Designing a minibinder against methylmalonic aciduria and homocystinuria type D protein

The target was the methylmalonic aciduria and homocystinuria type D protein from Chlorophyta.

Target sequence: MDQLQGIFAGISSATDLLVVPTCQHATLDLVKTGEAVDDEKDRLLERFMKWAVAVCARLLAAGHWCDYIDPCSGLPMIHQESQTPYSEVEGLSLLLGYKTANAGCCKVVLHPKWGTSVYPATLFARAPFEALQAAIKGAEEHLRAADGSGGGS

Starting binder: PSNKREIFIFDLKDGRVLPLLLIEYDDDGNAKESPFDPDHPGADDPAAQRKFYDFVQKFAKDIVN

Computed backbone of the complex, before any changes:
């Protein structure tokens, strides 16, 4: 960051934040209830959490700030001081223009391809774009290798 | 089960939300990257971008403080 730009009134240094919304396709309509829906949500939660941990581990090793949001609580997983939940529904609606619907007492997003069969979750980073790309690529390679070697001898 | 997912990367810069990349994974884990997301409305809606910027800045302030 240029020191002269930091002195200029009205310019915010917070413009370096990268926002990484993710959407996973669900095999079921996730607004419904039942054991199969609960199991699908658990599968998708675990998949996101493993991915986010792997991405953030790489960003942290490279000296960059990051965090990811627990999709269940809306609270950050790394910097746990916050009590203000992040709304995935509001974030996707504002950021991607997705429509929303009411499902009982809760709001849900309508994904343009998958409707309500979608599991949203978000990661944040203060890092160069290229560093985030590298972290994602490394995480994907690591997680694919782990899946392929899980049953090996 | 479906393994399809989308990963979006946006940069918050100078009060704007800049779309940088969409990564789409198929069921087999093959990635397709696009510099823009032509299917997502709101990319050129300044009011929605400003609301998101303010929304996320409040959240980001809380988690870094």
């Amino acid at each position: 960051m240029d020191q002269l730009q930091g002195i200029f009134a009205g310019i915010s240094s917070a413009t370096d934040l990268l926002v990484v919304p993710t959407c996973q396709h669900a095999t079921l309509d996730l607004v419904k209830t039942g054991e199969a829906v609960d199991d699908e949500k658990d599968r998708l939660l675990e998949r996101f959490m493993k991915w986010a941990v792997a991405v953030c581990a790489r960003l942290l090793a490279a000296g960059h700030w990051c965090d990811y949001i627990d999709p269940c609580s809306g609270l950050p997983m790394i910097h746990q001081e916050s009590q203000t939940p992040y709304s995935e529904v509001e974030g996707l609606s504002l950021l991607l223009g997705y429509k929303t619907a009411n499902a009982g007492c809760c709001k849900v997003v309508l994904h343009p391809k998958w409707g309500t069969s979608v599991y949203p979750a978000t990661l944040f980073a203060r890092a160069p774009f290229e560093a985030l790309q590298a972290a994602i690529k490394g995480a994907e390679e690591h997680l694919r290798a782990a899946d392929g070697s899980g049953g090996g001898s | 089960p479906s393994n399809k997912r989308e990963i979006f990367i946006f940069d918050l810069k100078d009060g704007r939300v800049l779309p940088l990349l969409l990564i789409e994974y198929d069921d087999d884990g093959n990635a397709k990257e696009s510099p823009f997301d032509p299917d997502h409305p709101g990319a050129d809606d300044p009011a929605a971008q400003r609301k998101f910027y303010d929304f996320v800045q409040k959240f980001a302030k809380d988690i870094v403080n």

All structures and binding effects here came from computation, not measurement.

The first candidate changed phenylalanine 10 to tyrosine, proline 41 to tryptophan and isoleucine 63 to lysine. It was predicted to associate about as readily as the starting binder, which remained the reference. Tyr10 kept its strand's backbone hydrogen bonding to target Val19 but left Pro21. Trp41 settled against target Leu96, while Lys63 gave up the packing on target Trp65, Pro76 and Ser82.

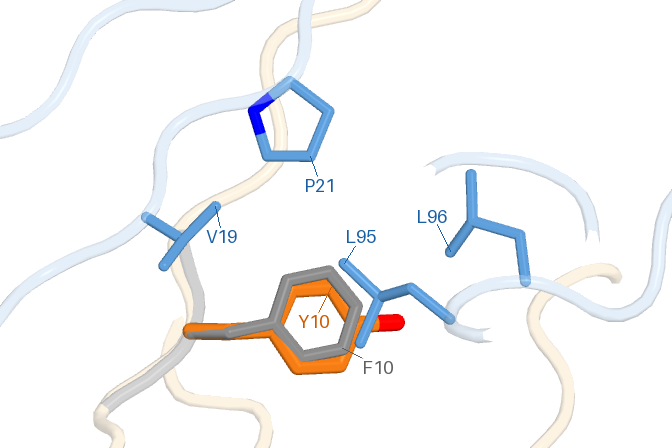
Phenylalanine 10 to tyrosine beside target Val19, Pro21, Leu95 and Leu96, with the old side chain gray, the new one orange and target residues blue. Only one of the repeated predictions is pictured each time, with dashes for its possible hydrogen bonds; a bond that most other predictions lack is treated as absent in the text.

Changing lysine 4 to serine and phenylalanine 52 to leucine made essentially no predicted difference. Ser4 lost contact with target Trp114 but kept the backbone bond to His25. On the binder's helix, the smaller Leu52 still reached target Leu94 and Leu95, though not Val19 or Gly91.

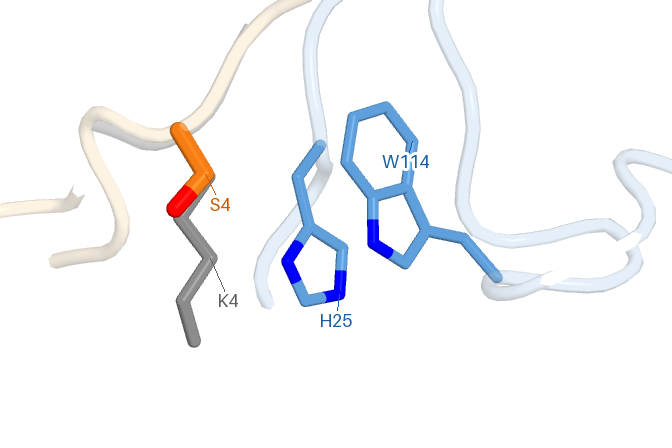
Lysine 4 to serine near target His25 and Trp114.

With aspartate 11 to serine, lysine 13 to arginine and histidine 40 to serine, the binder was expected to bind about as strongly as the reference. Ser11 traded packing on target Leu18 for a hydrogen bond to Asp16, which Arg13 only grazed. Ser40 withdrew from target Leu96.

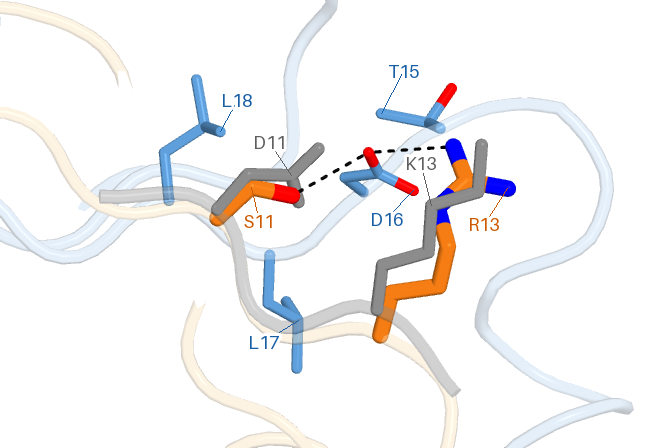
Aspartate 11 to serine and lysine 13 to arginine near target Asp16 and Leu18.

After lysine 4 to arginine and leucine 21 to alanine, modelled engagement persisted at about the same level. Arg4 leaned on target His25 instead of Trp114, and even the short Ala21 still met target Phe129.

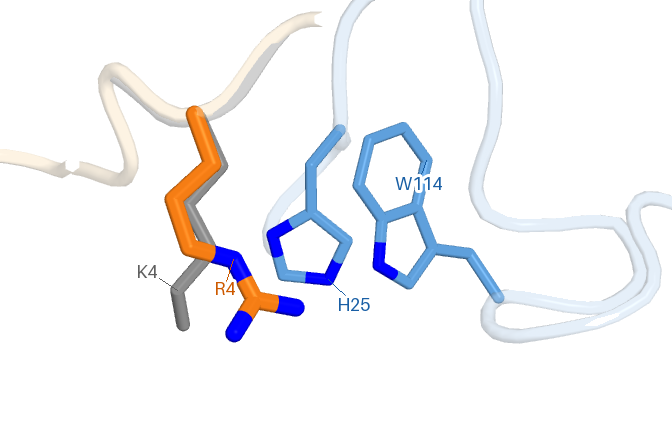
Lysine 4 to arginine near target His25 and Trp114.

The candidate with histidine 40 to leucine and isoleucine 63 to valine was predicted to associate about as readily as the reference. Leu40 took over the histidine's contact with target Leu96. Val63 stayed on target Trp65 and exchanged Pro76 and Ser82 for His79.

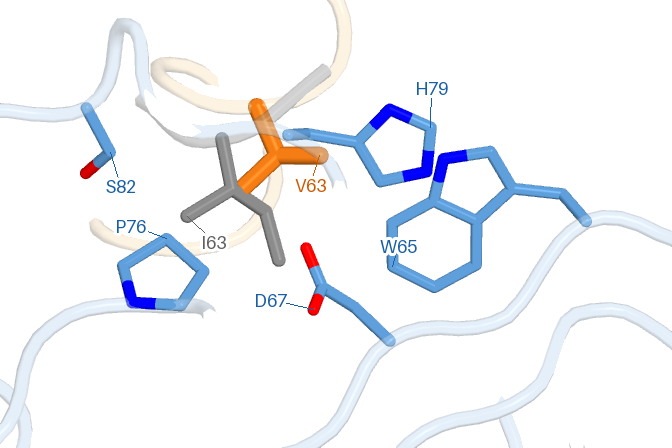
Isoleucine 63 to valine near target Trp65, Pro76, His79 and Ser82.

Aspartate 14 to asparagine with tyrosine 25 to glutamate brought a large predicted regression. Position 14 had no lasting target contact in either form. Tyr25, on the binder's second strand, had rested against target Glu140. Glu25 formed a salt bridge with target Arg47 but put a negative charge beside Glu140, so repulsion and the missing ring were plausible causes.

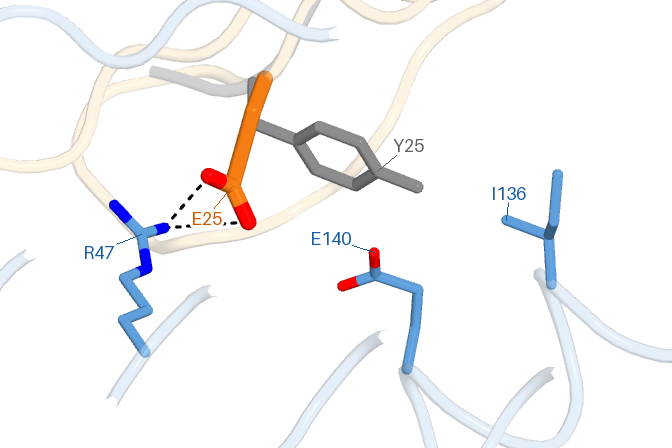
Tyrosine 25 to glutamate near target Arg47 and Glu140.

With phenylalanine 59 to leucine, alanine 60 to isoleucine and aspartate 62 to glycine, the binder was predicted to bind more strongly, and it became the reference. Leu59 kept target Tyr86, left Ile69, Pro76 and Phe124, and met the target's Ile7 through packing and backbone hydrogen bonding. The larger Ile60 lay against target residues Ile11 to Ala14, while Gly62 lost the hydrogen bond to target Thr84. Binder Lys13 also gained a salt bridge to target Asp16. Added nonpolar contact at the helix end may have helped, but no substitution was tested alone.

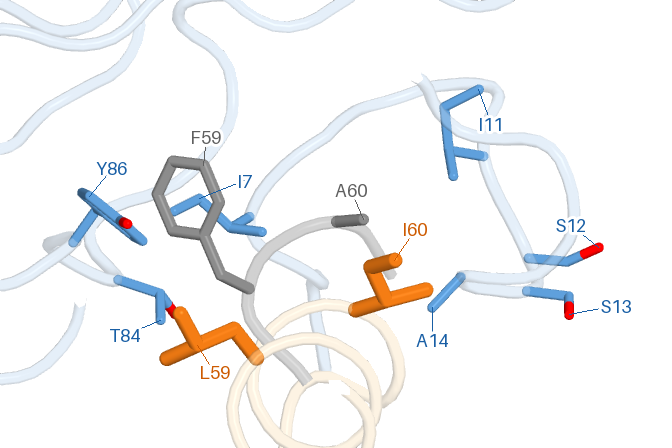
Phenylalanine 59 to leucine and alanine 60 to isoleucine near target Ile7, Ile11, Ala14 and Tyr86.

Under lysine 13 to serine and histidine 40 to leucine, computed engagement held roughly steady. Ser13 gave up the salt bridge to target Asp16, suggesting that it contributed little. Neither histidine nor leucine at position 40 held a stable target contact.

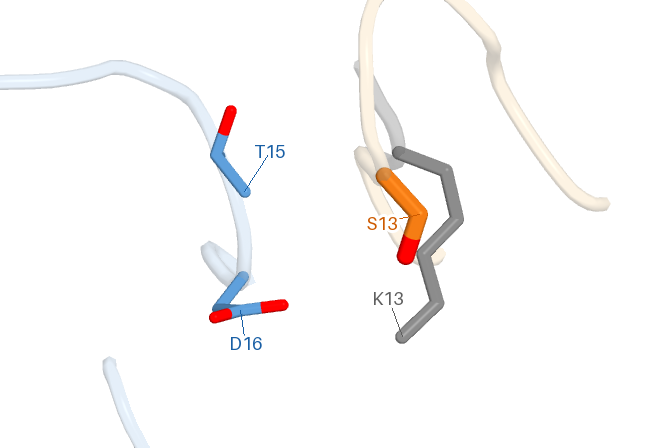
Lysine 13 to serine near target Thr15 and Asp16.

The candidate combining lysine 4 to serine, lysine 13 to serine and phenylalanine 52 to leucine was predicted to associate less readily than the reference. The binder shifted on the target. Ser4 lost target Trp114, Ser13 exchanged Asp16 for Thr15 and the Leu17 backbone, and Leu52 traded Val19 and Gly91 for Tyr86. Each substitution had been tolerated in other company, so the cost may have come from their combination on this reference.

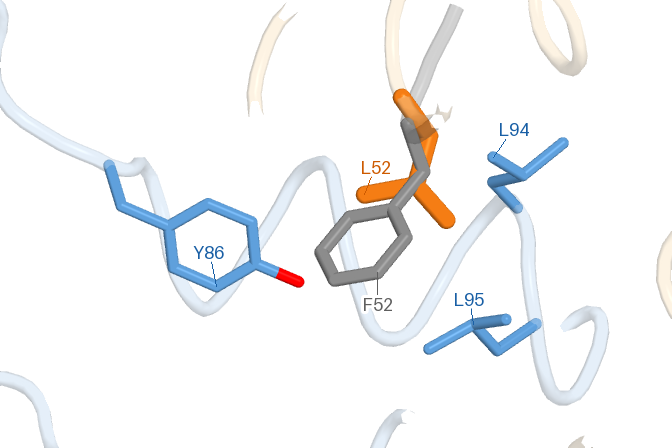
Phenylalanine 52 to leucine near target Tyr86, Leu94 and Leu95, with the old binder laid onto the new pose.

Arginine 5 to lysine with histidine 40 to leucine produced no real predicted change. Lys5 preserved the positive charge, the salt bridge to target Glu140 and the packing on Gln24. Leu40 again found no regular partner.

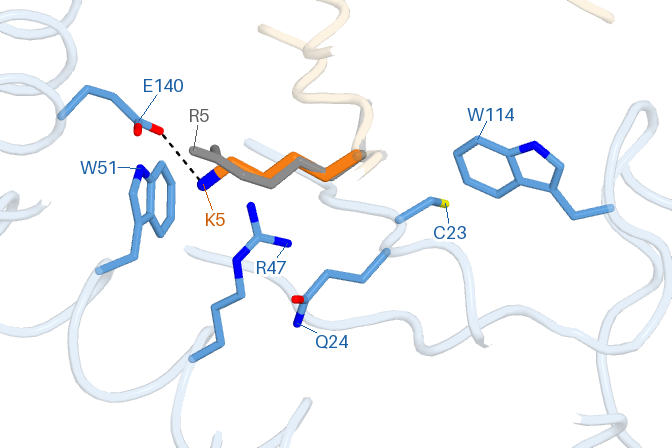
Arginine 5 to lysine near target Gln24, Arg47 and Glu140.

With glycine 29 to glutamine and isoleucine 60 to phenylalanine, the binder was expected to bind about as strongly as the reference. Gln29 added a hydrogen bond to target Arg47. Phe60 left the stretch from Ile11 to Ala14 for target Trp65, Asp67, Pro76 and Phe124, apparently an even exchange.

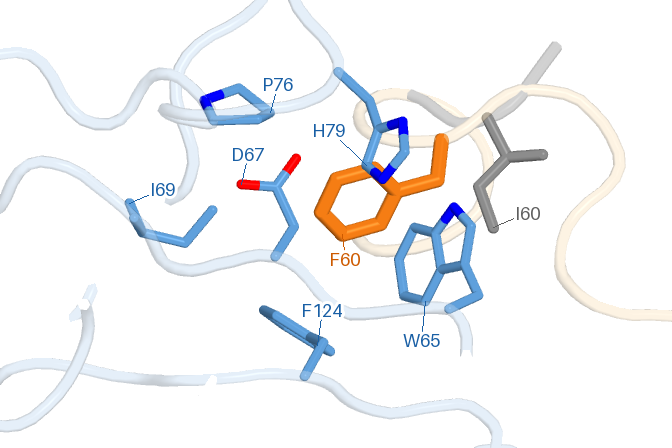
Isoleucine 60 to phenylalanine near target Trp65, Asp67, Pro76 and Phe124, with the old binder laid onto the new pose.

Following aspartate 14 to glutamate and tyrosine 53 to methionine, modelled engagement was essentially unchanged. Either acid at position 14 only brushed target Thr15. Met53, lacking a hydroxyl, lost the hydrogen bond to that threonine but stayed against target Ala14.

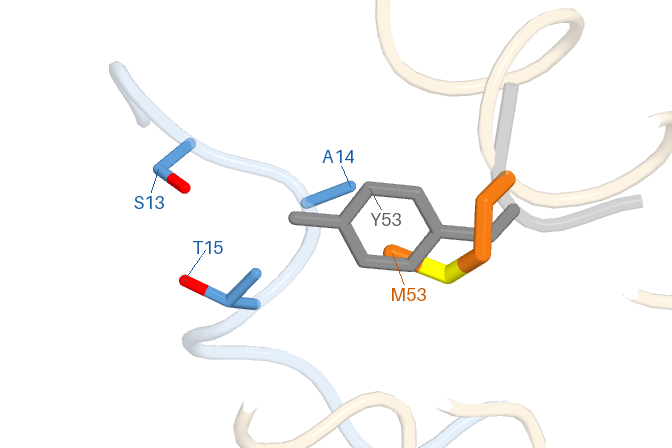
Tyrosine 53 to methionine near target Ala14 and Thr15.

The candidate with phenylalanine 10 to methionine and proline 41 to phenylalanine was predicted to associate about as readily as the reference. Flexible, nonpolar Met10 reproduced the ring's contacts with target Pro21, Leu95 and Leu96. Position 41 stayed at the fringe of the interface.

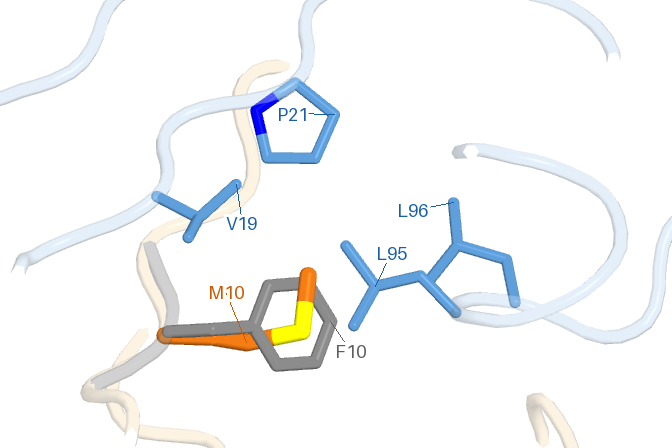
Phenylalanine 10 to methionine near target Pro21, Leu95 and Leu96.

Histidine 40 to leucine with phenylalanine 52 to leucine gave a predicted improvement and became the reference. Leu40 lightly touched target residues Leu94 to Gly97, and Leu52 retained only Leu94. Around them, binder Pro38 gained target Leu96, Val56 gained Leu94 and Leu59 gained Glu90. The binder may have seated better on this target helix. Neither substitution had brought a gain in earlier combinations, so the benefit seemed to depend on context.

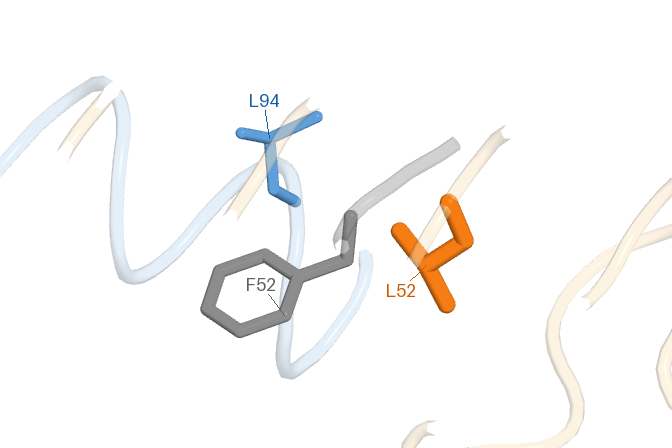
Phenylalanine 52 to leucine beside target Leu94, with the old binder laid onto the new pose.

With arginine 5 to histidine, tyrosine 25 to alanine and leucine 59 to phenylalanine, the binder was predicted to bind more weakly than the reference. His5 replaced the salt bridge to target Glu140 with a hydrogen bond, and Ala25 lost the tyrosine's hydrogen bond and most of its contact there. Phe59 kept target Tyr86 but lost Glu90. A looser hold on Glu140 was one possible cause, consistent with the earlier replacement of Tyr25.

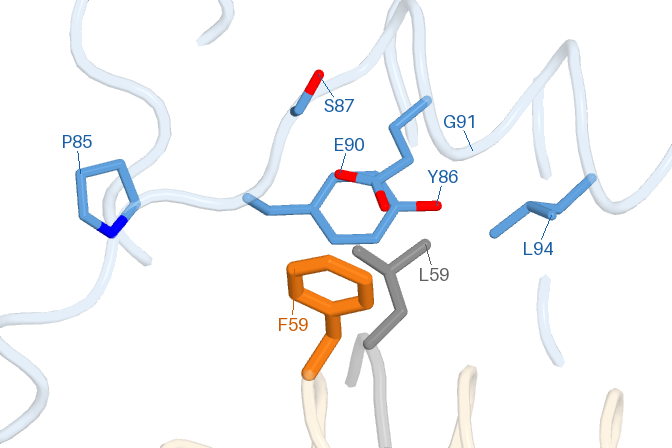
Leucine 59 to phenylalanine near target Tyr86 and Glu90.

After phenylalanine 8 to tyrosine, leucine 21 to phenylalanine and glutamate 33 to aspartate, modelled engagement waned sharply. Tyr8 kept target Pro21 and Leu96 and added a hydrogen bond to Tyr98. Phe21 stayed on target Phe129, but both it and Asp33 lost touch with Gln133. These modest changes did not explain so large a drop, though burying a hydroxyl can be costly.

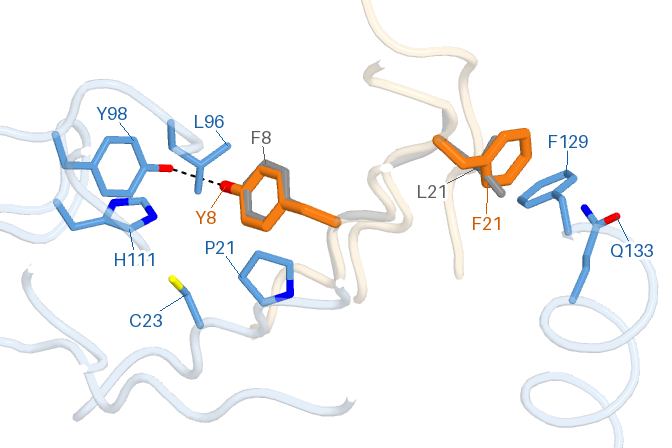
Phenylalanine 8 to tyrosine and leucine 21 to phenylalanine near target Pro21, Leu96, Tyr98, Phe129 and Gln133.

The candidate with phenylalanine 8 to isoleucine and isoleucine 63 to valine was predicted to associate far less readily than the reference. Ile8 kept its backbone bond to target Pro21 but no longer packed against it. Val63 lost target Tyr86 and Phe124, which Ile63 had reached in this reference. Valine had been tolerated in the starting binder, which cast suspicion on position 8, although either loss could have mattered.

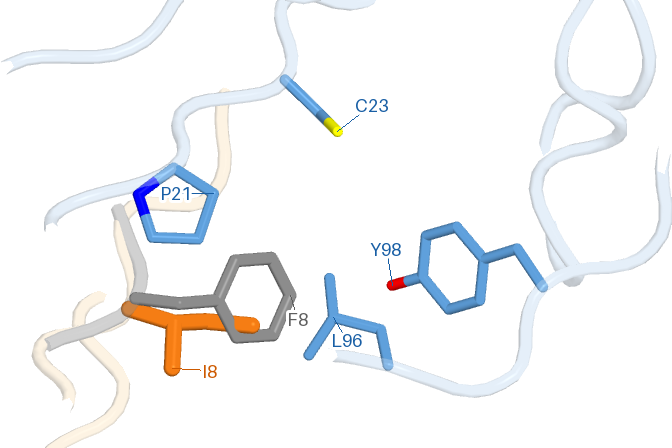
Phenylalanine 8 to isoleucine near target Pro21 and Leu96.

Phenylalanine 10 to methionine, proline 38 to lysine and leucine 59 to histidine caused a large predicted regression. Met10 again preserved its contacts. Lys38 lost target Leu96, and His59 kept Tyr86 but lost Glu90. Since methionine had been tolerated before, the two polar replacements of nonpolar residues were the likelier causes.

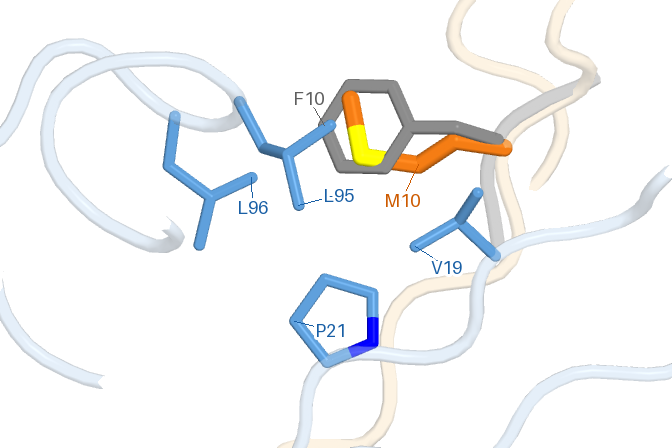
Phenylalanine 10 to methionine near target Val19, Pro21, Leu95 and Leu96.

The best design carried histidine 40 to leucine, phenylalanine 52 to leucine, phenylalanine 59 to leucine, alanine 60 to isoleucine and aspartate 62 to glycine. It was predicted to bind far better than the starting binder, with a confidently modelled interface.

Final binder: PSNKREIFIFDLKDGRVLPLLLIEYDDDGNAKESPFDPDLPGADDPAAQRKLYDFVQKLIKGIVN

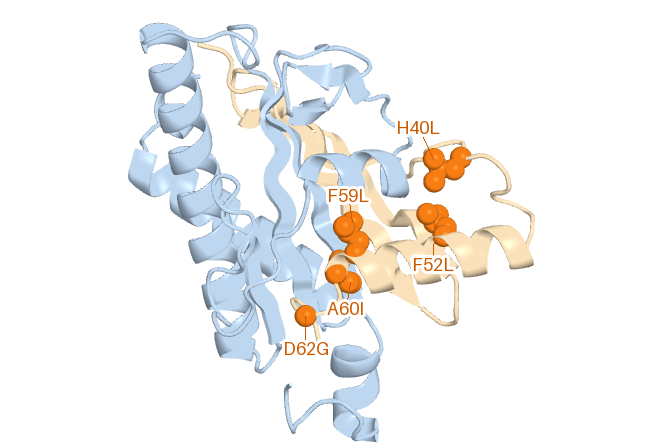
The whole final complex, with the target pale blue, the binder pale orange and the side chains that differ from the start as orange spheres.

The predictions favored a binder whose residues 4 to 12 paired through the backbone with the target stretch from Leu17 to His25. Along that strand, they favored phenylalanine at position 8 and a large, mostly nonpolar side chain at 10, facing target Pro21, Leu95 and Leu96. Target Glu140 was best served by a positive residue at binder position 5 and tyrosine at 25.

On the other side, they favored aliphatic residues: binder Pro38 on target Leu96, Leu52 and Val56 on Leu94, Leu59 on Tyr86 and Glu90, and Ile60 and Ile63 on Tyr86 and Phe124. Leu40 and Gly62 accompanied these gains, while positions 4, 13 and 41 were often forgiving. The predictions disfavored candidates that replaced Phe8 or Tyr25, put an acid beside target Glu140, or made positions 38 and 59 polar, although each of these changes was seen only alongside others.